Designing a nanobody against a Prevotellaceae acyltransferase

The nanobody covers a surface of this Prevotellaceae acyltransferase formed by a stretch near the C-terminus and the strands and loops beside it. The surface mixes hydrophobic side chains with polar and charged ones. All structures and outcomes here are computed rather than measured, so every effect on binding is a prediction.

Target sequence: MKNDTARLIIGFNGTIGQSNCQSILSISETGKLIISGLTTLAKGSRLIIDNGNVELGCNFFCNGDCFIRCTSSIKVGDNNMWGWNIMLNTSDGHYTFDSGAERPLEGTIVIGKHVWLTSNIIVAKNTEVASECVVAQGTLVTGKFSEEHCLIGGVPAKIIKRGYSWKA

Starting nanobody: EVQLVESGGGLVQPGGSLRLSCTTSTSIFSIYNMGWYRQAPGKQRELVASIGTRGITYYADSMKGRFTISRDNARNTVFLEMNNLTTEDTAVYYCNANRVTPRGGIEDYWGQGTQVTVSS

Modelled complex:
């Protein structure tokens, strides 16, 4: 079924002080980008799908210099608002070992509906951020945050407030 | 800067009820998430209840069904209705206002607290 309202905008606008880096949209033969509506990645953003799927819900907005690199699966719900300098990467890039055991190179990322990723945020592989959450600036998100309506922050991330809400 | 003033604490018998109020100094009260916390002697401060800017509430498990948080944006005030109180509810109760700024920073303001004592 064709979605007549789907629209991708990448590499335009943004905020003062962003990098001068070129915007990139790169989708390999084994990669897929799935959008459900208006999808905006502002100036300096790079969306790179080496393999697997990136799924972005309706009304996705990233305010620039966002780096999204997928080798497996990234799923993002509707009405996401991301600030600038947001990094998502599903792969470590190189194998590592824990007590002699090889660790998985790749993992997935799942972000719920109506999530605000503010600025300078790193979202590691095997990460979940539930719907209605806010991630404060400078956060390293590792692990699973399944509880909705939380303020998440820190390095490494933890729940700072519960019963949290936001609006644009 | 936001100033918070709690009121309504005091001495109450077990099984009784009490209503705490917290009035804020800010004309932009409506953009702050509000919460009530408490600290009993020798214990860590713990969340009692919170209420978001859109009215979504959260309660700590032990307060569910007994406590109700509400807000009146016109009066810049948040309330905590406490029912069926026990001696275990004896603590200093603190009001909290917080938000995430447009740049993603955290503002976090606390009141001085109001004593609630549940005793025969």
């Amino acid at each position: 079924m064709k979605n007549d309202t789907a629209r991708l905008i990448i590499g335009f606008n943004g905020t003062i002080g962003q990098s001068n880096c070129q915007s990139i949209l790169s989708i390999s033969e084994t990669g897929k980008l799935i959008i459900s509506g208006l999808t905006t990645l502002a100036k300096g953003s790079r969306l790179i799908i080496d393999n697997g799927n990136v799924e972005l819900g309706c009304n996705f907005f990233c305010n620039g210099d966002c780096f999204i690199r997928c080798t497996s699966s990234i799923k993002v719900g509707d009405n996401n608002m991301w600030g600038w300098n947001i990094m998502l990467n599903t792969s470590d890039g190189h194998y590592t070992f824990d007590s002699g055991a090889e660790r998985p190179l790749e993992g997935t990322i799942v972000i719920g509906k109506h999530v605000w990723l503010t600025s300078n945020i790193i979202v590691a592989k095997n990460t979940e951020v539930a719907s209605e959450c806010v991630v404060a600036q400078g956060t390293l998100v590792t692990g699973k945050f399944s509880e909705e309506h939380c303020l998440i922050g820190g390095v490494p991330a933890k729940i700072i407030k519960r019963g949290y809400s936001w609006k644009a | 800067e936001v100033q918070l003033v709690e009121s309504g604490g005091g001495l109450v018998q077990p099984g009784g009820s009490l209503r705490l109020s917290c009035t804020t100094s800010t004309s932009i009260f409506s953009i702050y998430n509000m919460g009530w916390y408490r600290q009993a002697p020798g214990k860590q401060r713990e969340l009692v209840a919170s209420i978001g800017t859109r009215g979504i509430t959260y309660y700590a498990d032990s307060m569910k069904g007994r406590f109700t948080i509400s807000r009146d944006n016109a009066r810049n005030t948040v309330f905590l209705e406490m029912n069926n109180l026990t001696t275990e509810d004896t603590a200093v109760y603190y009001c909290n206002a917080n938000r995430v700024t447009p740049r993603g920073g955290i503002e976090d303001y606390w009141g001085q607290g109001t004593q609630v004592t549940v005793s025969s």

Numbering is sequential along each chain, with no antibody scheme. Each variant is made from the best design so far, called the reference, and compared with it. All edits are in the binder.

Problem: What does Val100Ile, in CDR3, do to binding?

Solution: Predicted affinity falls. Val100 nestles against target Trp116, Val134, Leu151 and Tyr164, and its backbone hydrogen-bonds to that tyrosine. The variant has no reliable pose, but the site may be too snug for an extra carbon.

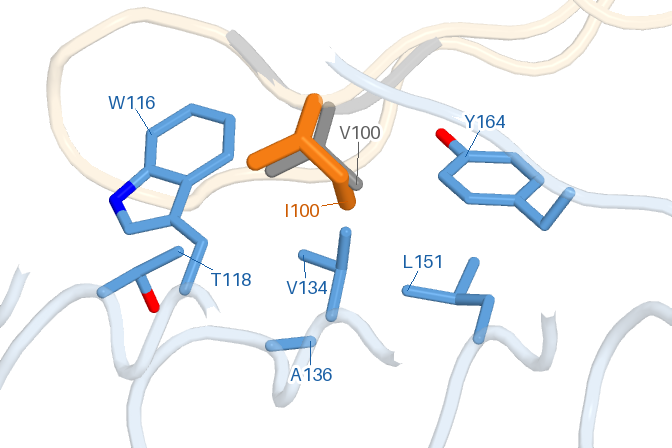
Val100Ile near target Trp116, Val134, Leu151 and Tyr164, with the old side chain gray, the new one orange and target residues blue. The close-ups each come from a single predicted structure, whose polar contacts are dashed; the description keeps to bonds found in a majority of the models.

Problem: How does Thr53Gln/Asp108Val, spanning CDR2 and CDR3, fare?

Solution: The pair is computed to be unfavorable. In the reference, Thr53 hydrogen-bonds to target Ser165, and Asp108 forms a salt bridge with target Lys161. Valine cannot make that bridge, but the variant's placement is uncertain and either edit could be responsible.

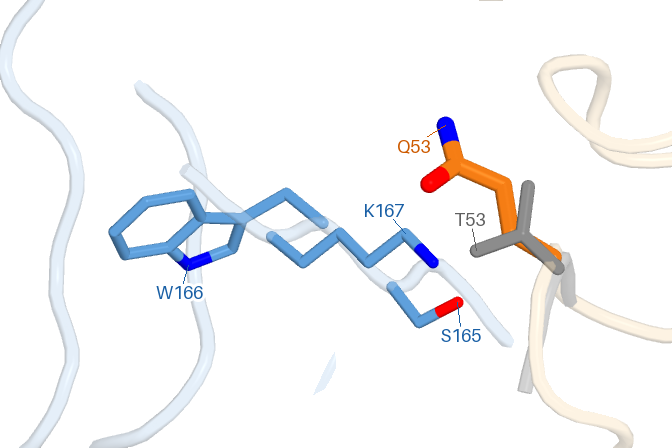
Thr53Gln overlaid on the reference pose, near target Ser165, Trp166 and Lys167.

Problem: What follows from Asn98Arg in CDR3?

Solution: Predicted affinity falls. Asn98 lies against target Lys161, so arginine would plausibly bring two positive charges together. No dependable pose is available to confirm this.

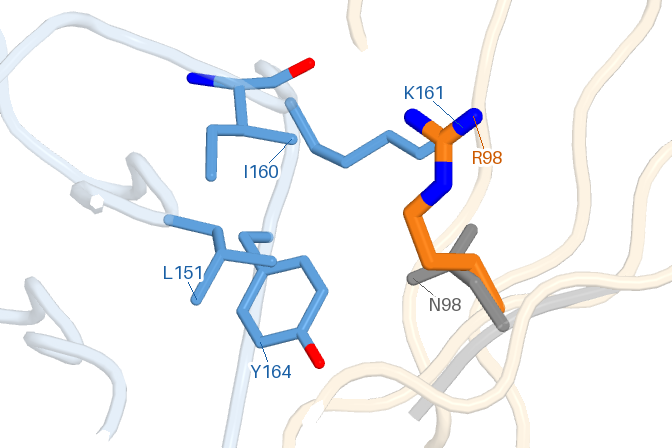
Asn98Arg overlaid on the reference pose, near target Lys161 and Tyr164.

Problem: What happens when Gly52Asn adds a side chain in CDR2?

Solution: The edit is computed to be unfavorable. Gly52 just grazes target Gly163 and Ser165. The variant cannot be placed reliably, perhaps because asparagine needs more room than this gap offers.

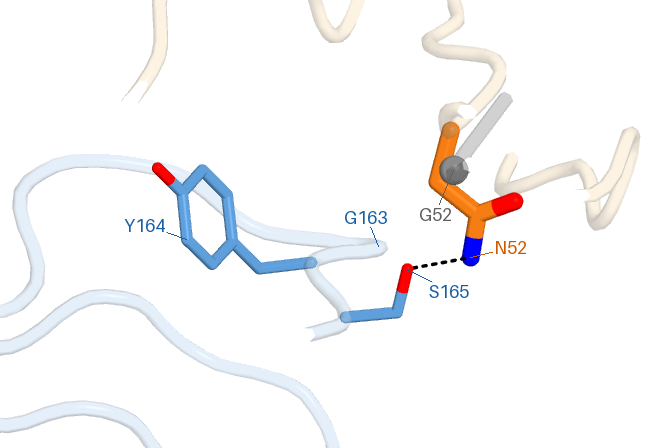
Gly52Asn beside target Gly163, Tyr164 and Ser165.

Problem: Does Tyr58Glu, in CDR2, help or hurt?

Solution: Predicted affinity falls. Tyr58 rests against target Arg162. Glutamate could in principle pair with that arginine, but no convincing pose emerges. The broad aromatic face may be worth more here than an opposite charge.

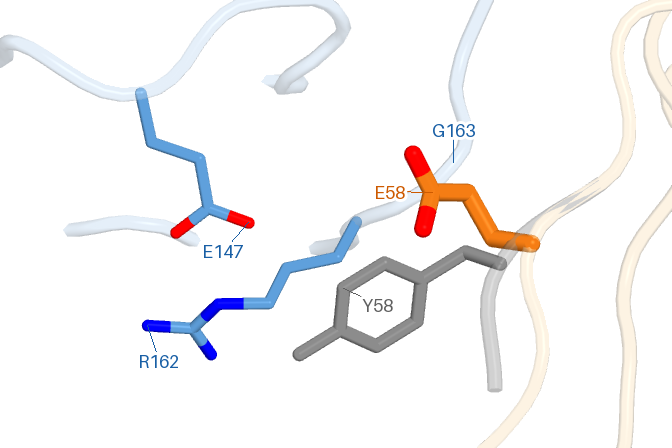
Tyr58Glu near target Glu147, Arg162 and Gly163.

Problem: What comes of removing a methyl group with Thr53Ser?

Solution: Predicted affinity rises, and this variant becomes the reference. Ser53 gives up threonine's hydrogen bonds to target Ser165 and only brushes it. Elsewhere, binder Tyr58 and Asn98 gain hydrogen bonds to target Arg162 and Tyr164, respectively, while framework Tyr37 loses its bond to target Lys161. The smaller residue may let the surrounding interface settle better.

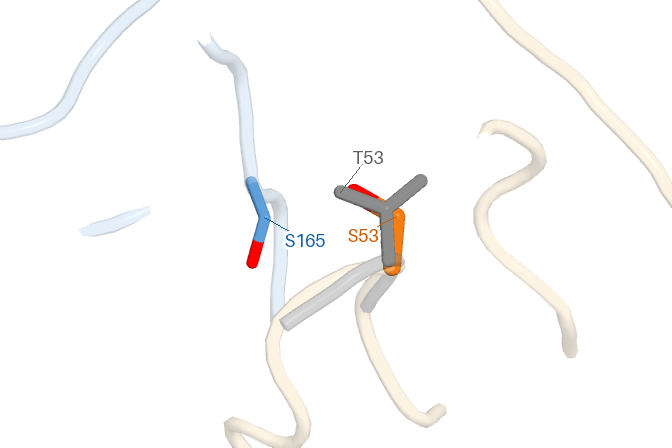
Thr53Ser beside target Ser165.

Problem: How does Arg99Phe in CDR3 affect binding?

Solution: Predicted affinity falls sharply. Arg99 makes only glancing contact with target Tyr164, and the variant has no trustworthy pose. The contacts do not explain so large a loss.

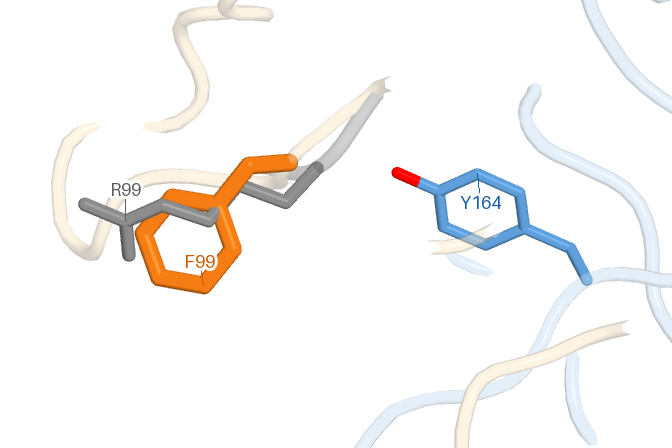
Arg99Phe overlaid on the reference pose, near target Tyr164.

Problem: Arg54Glu reverses a charge in CDR2. What is the result?

Solution: The reversal is computed to be favorable and is carried forward. Arg54's salt bridge to target Glu132 disappears, but Glu54 keeps the packing and backbone hydrogen bond with target Ser165, and binder Tyr37 regains its bond to target Lys161. A negative charge may suit a target stretch bearing Lys161, Arg162 and Lys167.

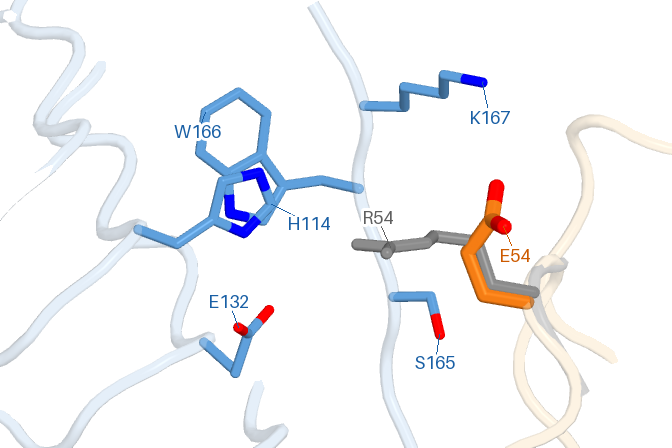
Arg54Glu near target Glu132, Ser165 and Lys167.

Problem: What does an aromatic ring do in Val100Tyr?

Solution: Predicted affinity falls. The binder adopts a different pose, with Tyr100 against target Ile9, Phe12 and Phe61, away from valine's site by target Trp116 and Tyr164. As with isoleucine, the original site seems unable to accept a larger residue.

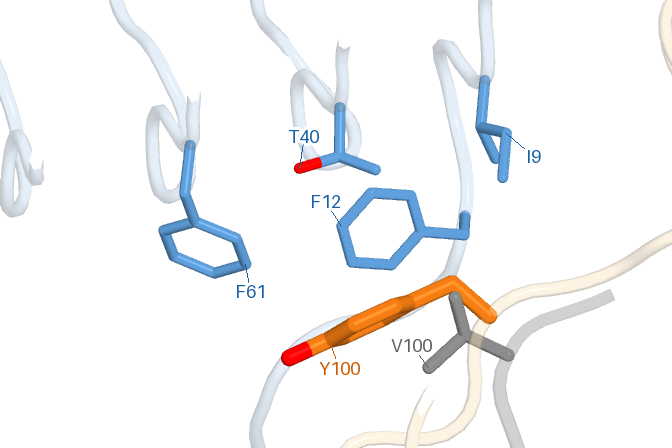
Val100Tyr with the two binders overlaid, near target Ile9, Phe12 and Phe61.

Problem: Ile56Leu moves a side-chain branch in CDR2. How does binding respond?

Solution: The swap is computed to be unfavorable. Both isomers contact target His149 and Gly163, and binder Glu54 gains a salt bridge to target Lys167. However, binder Gly52, Glu54 and Asn98 lose hydrogen bonds to target Gly163, Ser165 and Tyr164, respectively. Leucine's shape may nudge these partners out of alignment.

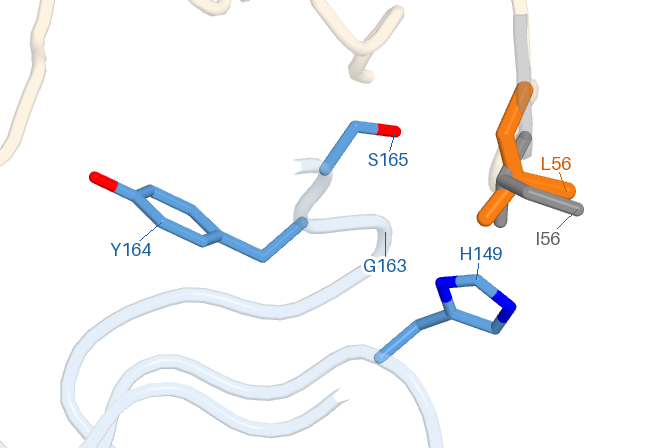
Ile56Leu near target His149 and Gly163.

Problem: How does Gly52Asn fare now that Ser53 and Glu54 sit beside it?

Solution: Predicted affinity falls steeply. In this reference, Gly52 makes a backbone-to-backbone hydrogen bond with target Gly163. Asparagine probably crowds that close approach, although the variant again lacks a reliable pose.

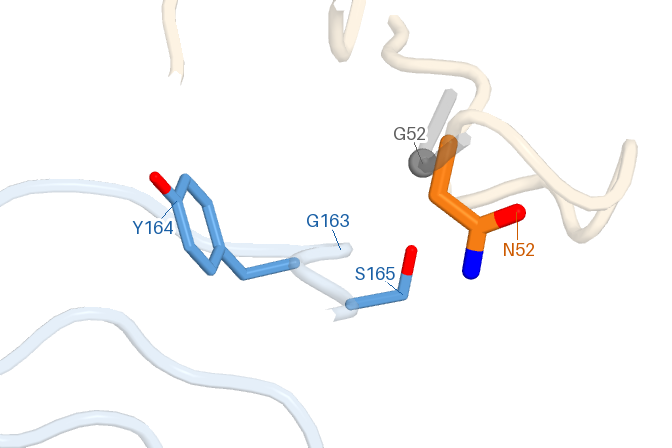
Gly52Asn beside target Gly163, Tyr164 and Ser165.

Problem: What is the effect of Asn98Asp/Arg103Ser in CDR3?

Solution: Predicted affinity rises, and both edits join the reference. Asp98 preserves asparagine's packing against target Lys161 and Tyr164 and its hydrogen bond to the tyrosine. Where Arg103 only skims target Ser119 and Gln137, Ser103 makes backbone hydrogen bonds to both. Binder Glu54 also gains a salt bridge to target Lys167. Better charge matching and a closer loop fit are both plausible, but neither edit can be credited alone.

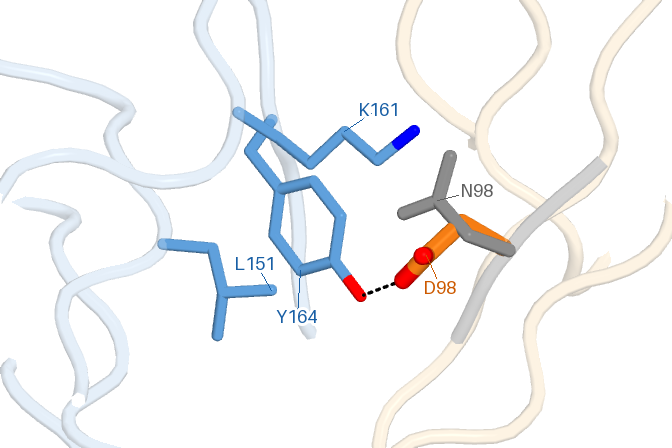
Asn98Asp near target Leu151, Lys161 and Tyr164.

Problem: What does Ile56Leu do in this new reference?

Solution: It is computed to be strongly unfavorable. Leucine keeps contact with target His149 but leaves target Gly163. Binder Gly52 loses its bond to that glycine, and binder Glu54 loses its bond and packing with target Ser165. Binder Tyr58 and Ser53 pick up contacts with these same target residues, apparently without compensating.

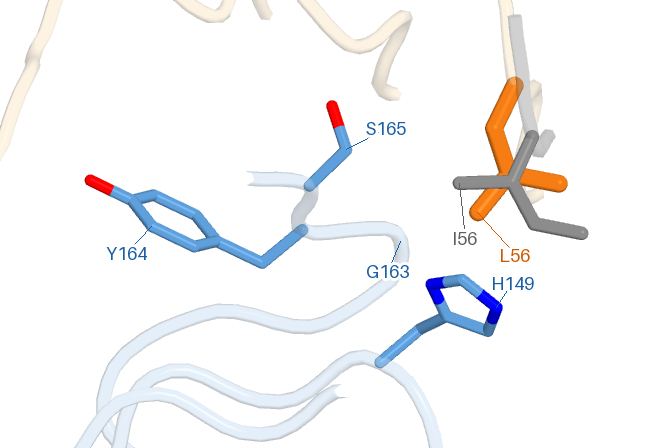
Ile56Leu near target His149, Gly163 and Ser165.

Problem: How does Gly52Ser compare with the reference?

Solution: Predicted affinity is essentially unchanged, and glycine stays. Ser52 keeps the backbone bond to target Gly163, lies against target Tyr164 and Ser165, and hydrogen-bonds to the latter. Meanwhile, binder Glu54 loses its backbone bond to target Ser165, and binder Ile56 leaves target Gly163. Serine seems small enough to fit, with gains and losses canceling.

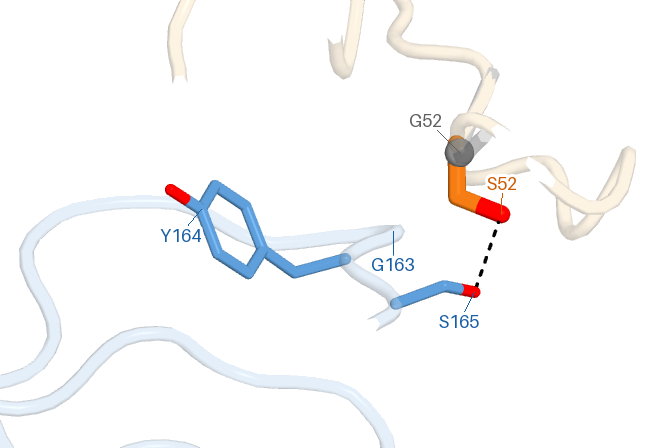
Gly52Ser beside target Gly163, Tyr164 and Ser165.

Problem: What happens with Gly105Leu in CDR3?

Solution: The edit is computed to be about neutral and is not kept. A backbone hydrogen bond to target Gln137 gives way to packing against the same residue, apparently an even trade.

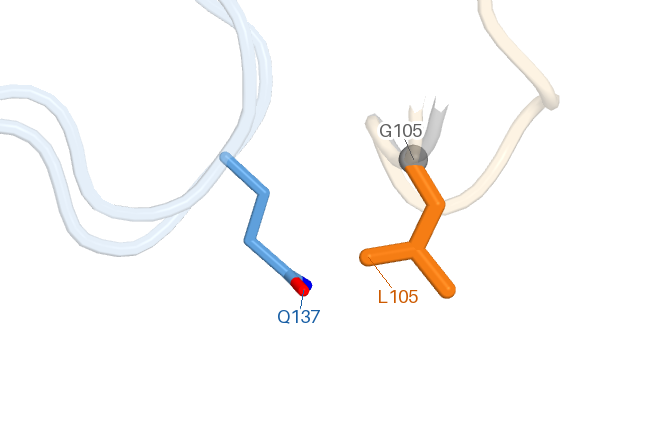
Gly105Leu beside target Gln137.

Problem: What does Thr101Tyr/Gly104Asp do in the same loop?

Solution: Predicted affinity falls a long way. Thr101 lightly touches target Trp116, while Gly104 bonds backbone to backbone with target Gln137. Added bulk at either position could disrupt the loop, but the variant's pose is uncertain and the effects cannot be separated.

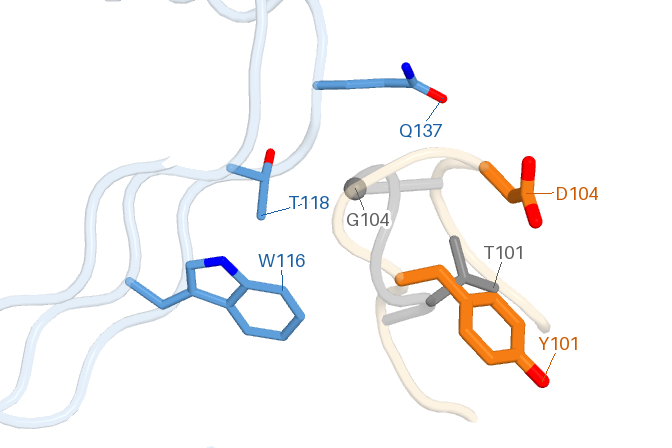
Thr101Tyr/Gly104Asp overlaid on the reference pose, near target Trp116, Thr118 and Gln137.

Problem: Does Arg99Lys/Ser103Asn help or hurt?

Solution: Together the edits are computed to be unfavorable. Lys99, like arginine, hardly meets target Tyr164. Asn103 reaches target Trp84 and keeps the backbone bond to target Ser119, but loses the one to target Gln137. That loss may matter, though the lysine could also contribute.

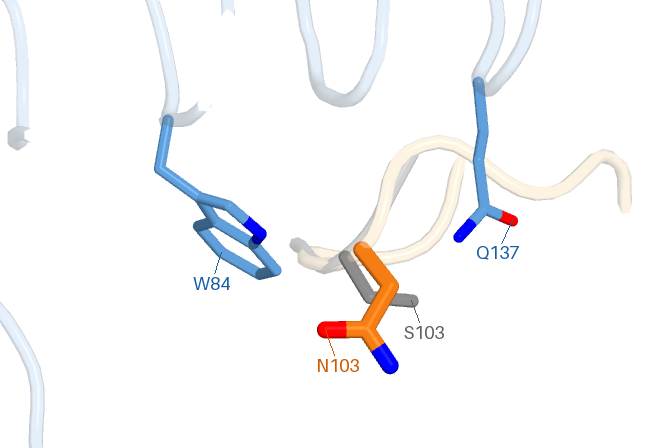
Ser103Asn near target Trp84 and Gln137.

Problem: What follows from Gly104Val?

Solution: Predicted affinity falls sharply. Valine presses against target Thr118 and Gln137 in place of glycine's backbone bond to the latter. Binder Ser103 and Glu54 also lose backbone bonds to target Ser119 and Ser165, respectively. The loop probably needs glycine's small size or flexibility to lie close.

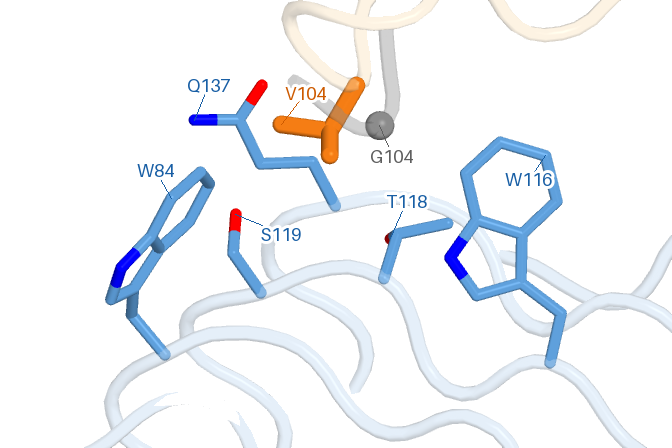
Gly104Val near target Thr118, Ser119 and Gln137.

The best design overall carries Thr53Ser/Arg54Glu/Asn98Asp/Arg103Ser. Its predicted binding is far better than that of the starting nanobody, and its interface is modeled with confidence.

Final nanobody: EVQLVESGGGLVQPGGSLRLSCTTSTSIFSIYNMGWYRQAPGKQRELVASIGSEGITYYADSMKGRFTISRDNARNTVFLEMNNLTTEDTAVYYCNADRVTPSGGIEDYWGQGTQVTVSS

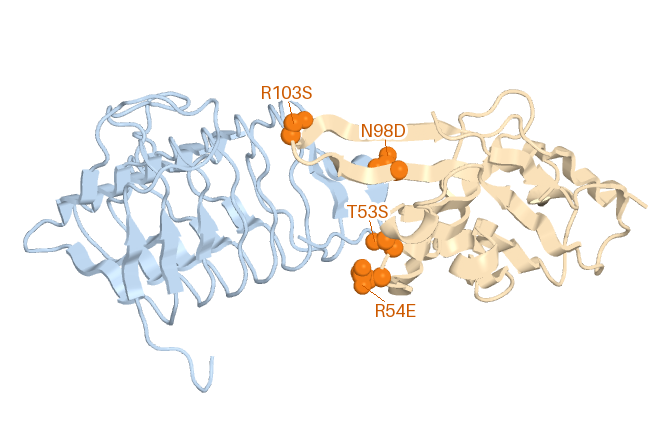
The final complex, with the target pale blue, the binder pale orange and the side chains that differ from the start as orange spheres.

The predictions favor a binder that lies closely along target Lys161 to Lys167. Binder Tyr37, Asn96, Asp98 and Asp108 surround target Lys161 with polar and acidic groups, while binder Glu54 pairs with target Lys167. Binder Asn33, Ser50 and Gly52 hydrogen-bond to the backbone of this stretch. Packing favors particular shapes in the binder: valine at 100, isoleucine at 56 and tyrosine at 58, with Ile106 covering target Ala136 and Leu151.

Small binder residues are favored where the loops approach the target: glycine or serine at 52, serine at 53, glycine at 104 and, in combination with Asp98, serine at 103. The predictions argue against enlarging binder residues 100 and 104, and against asparagine at 52, leucine at 56, glutamate at 58, arginine at 98 and phenylalanine at 99. They favor keeping the backbone hydrogen bonds to target Gln137, Gly163 and Ser165, since new contacts gained at their expense at best break even.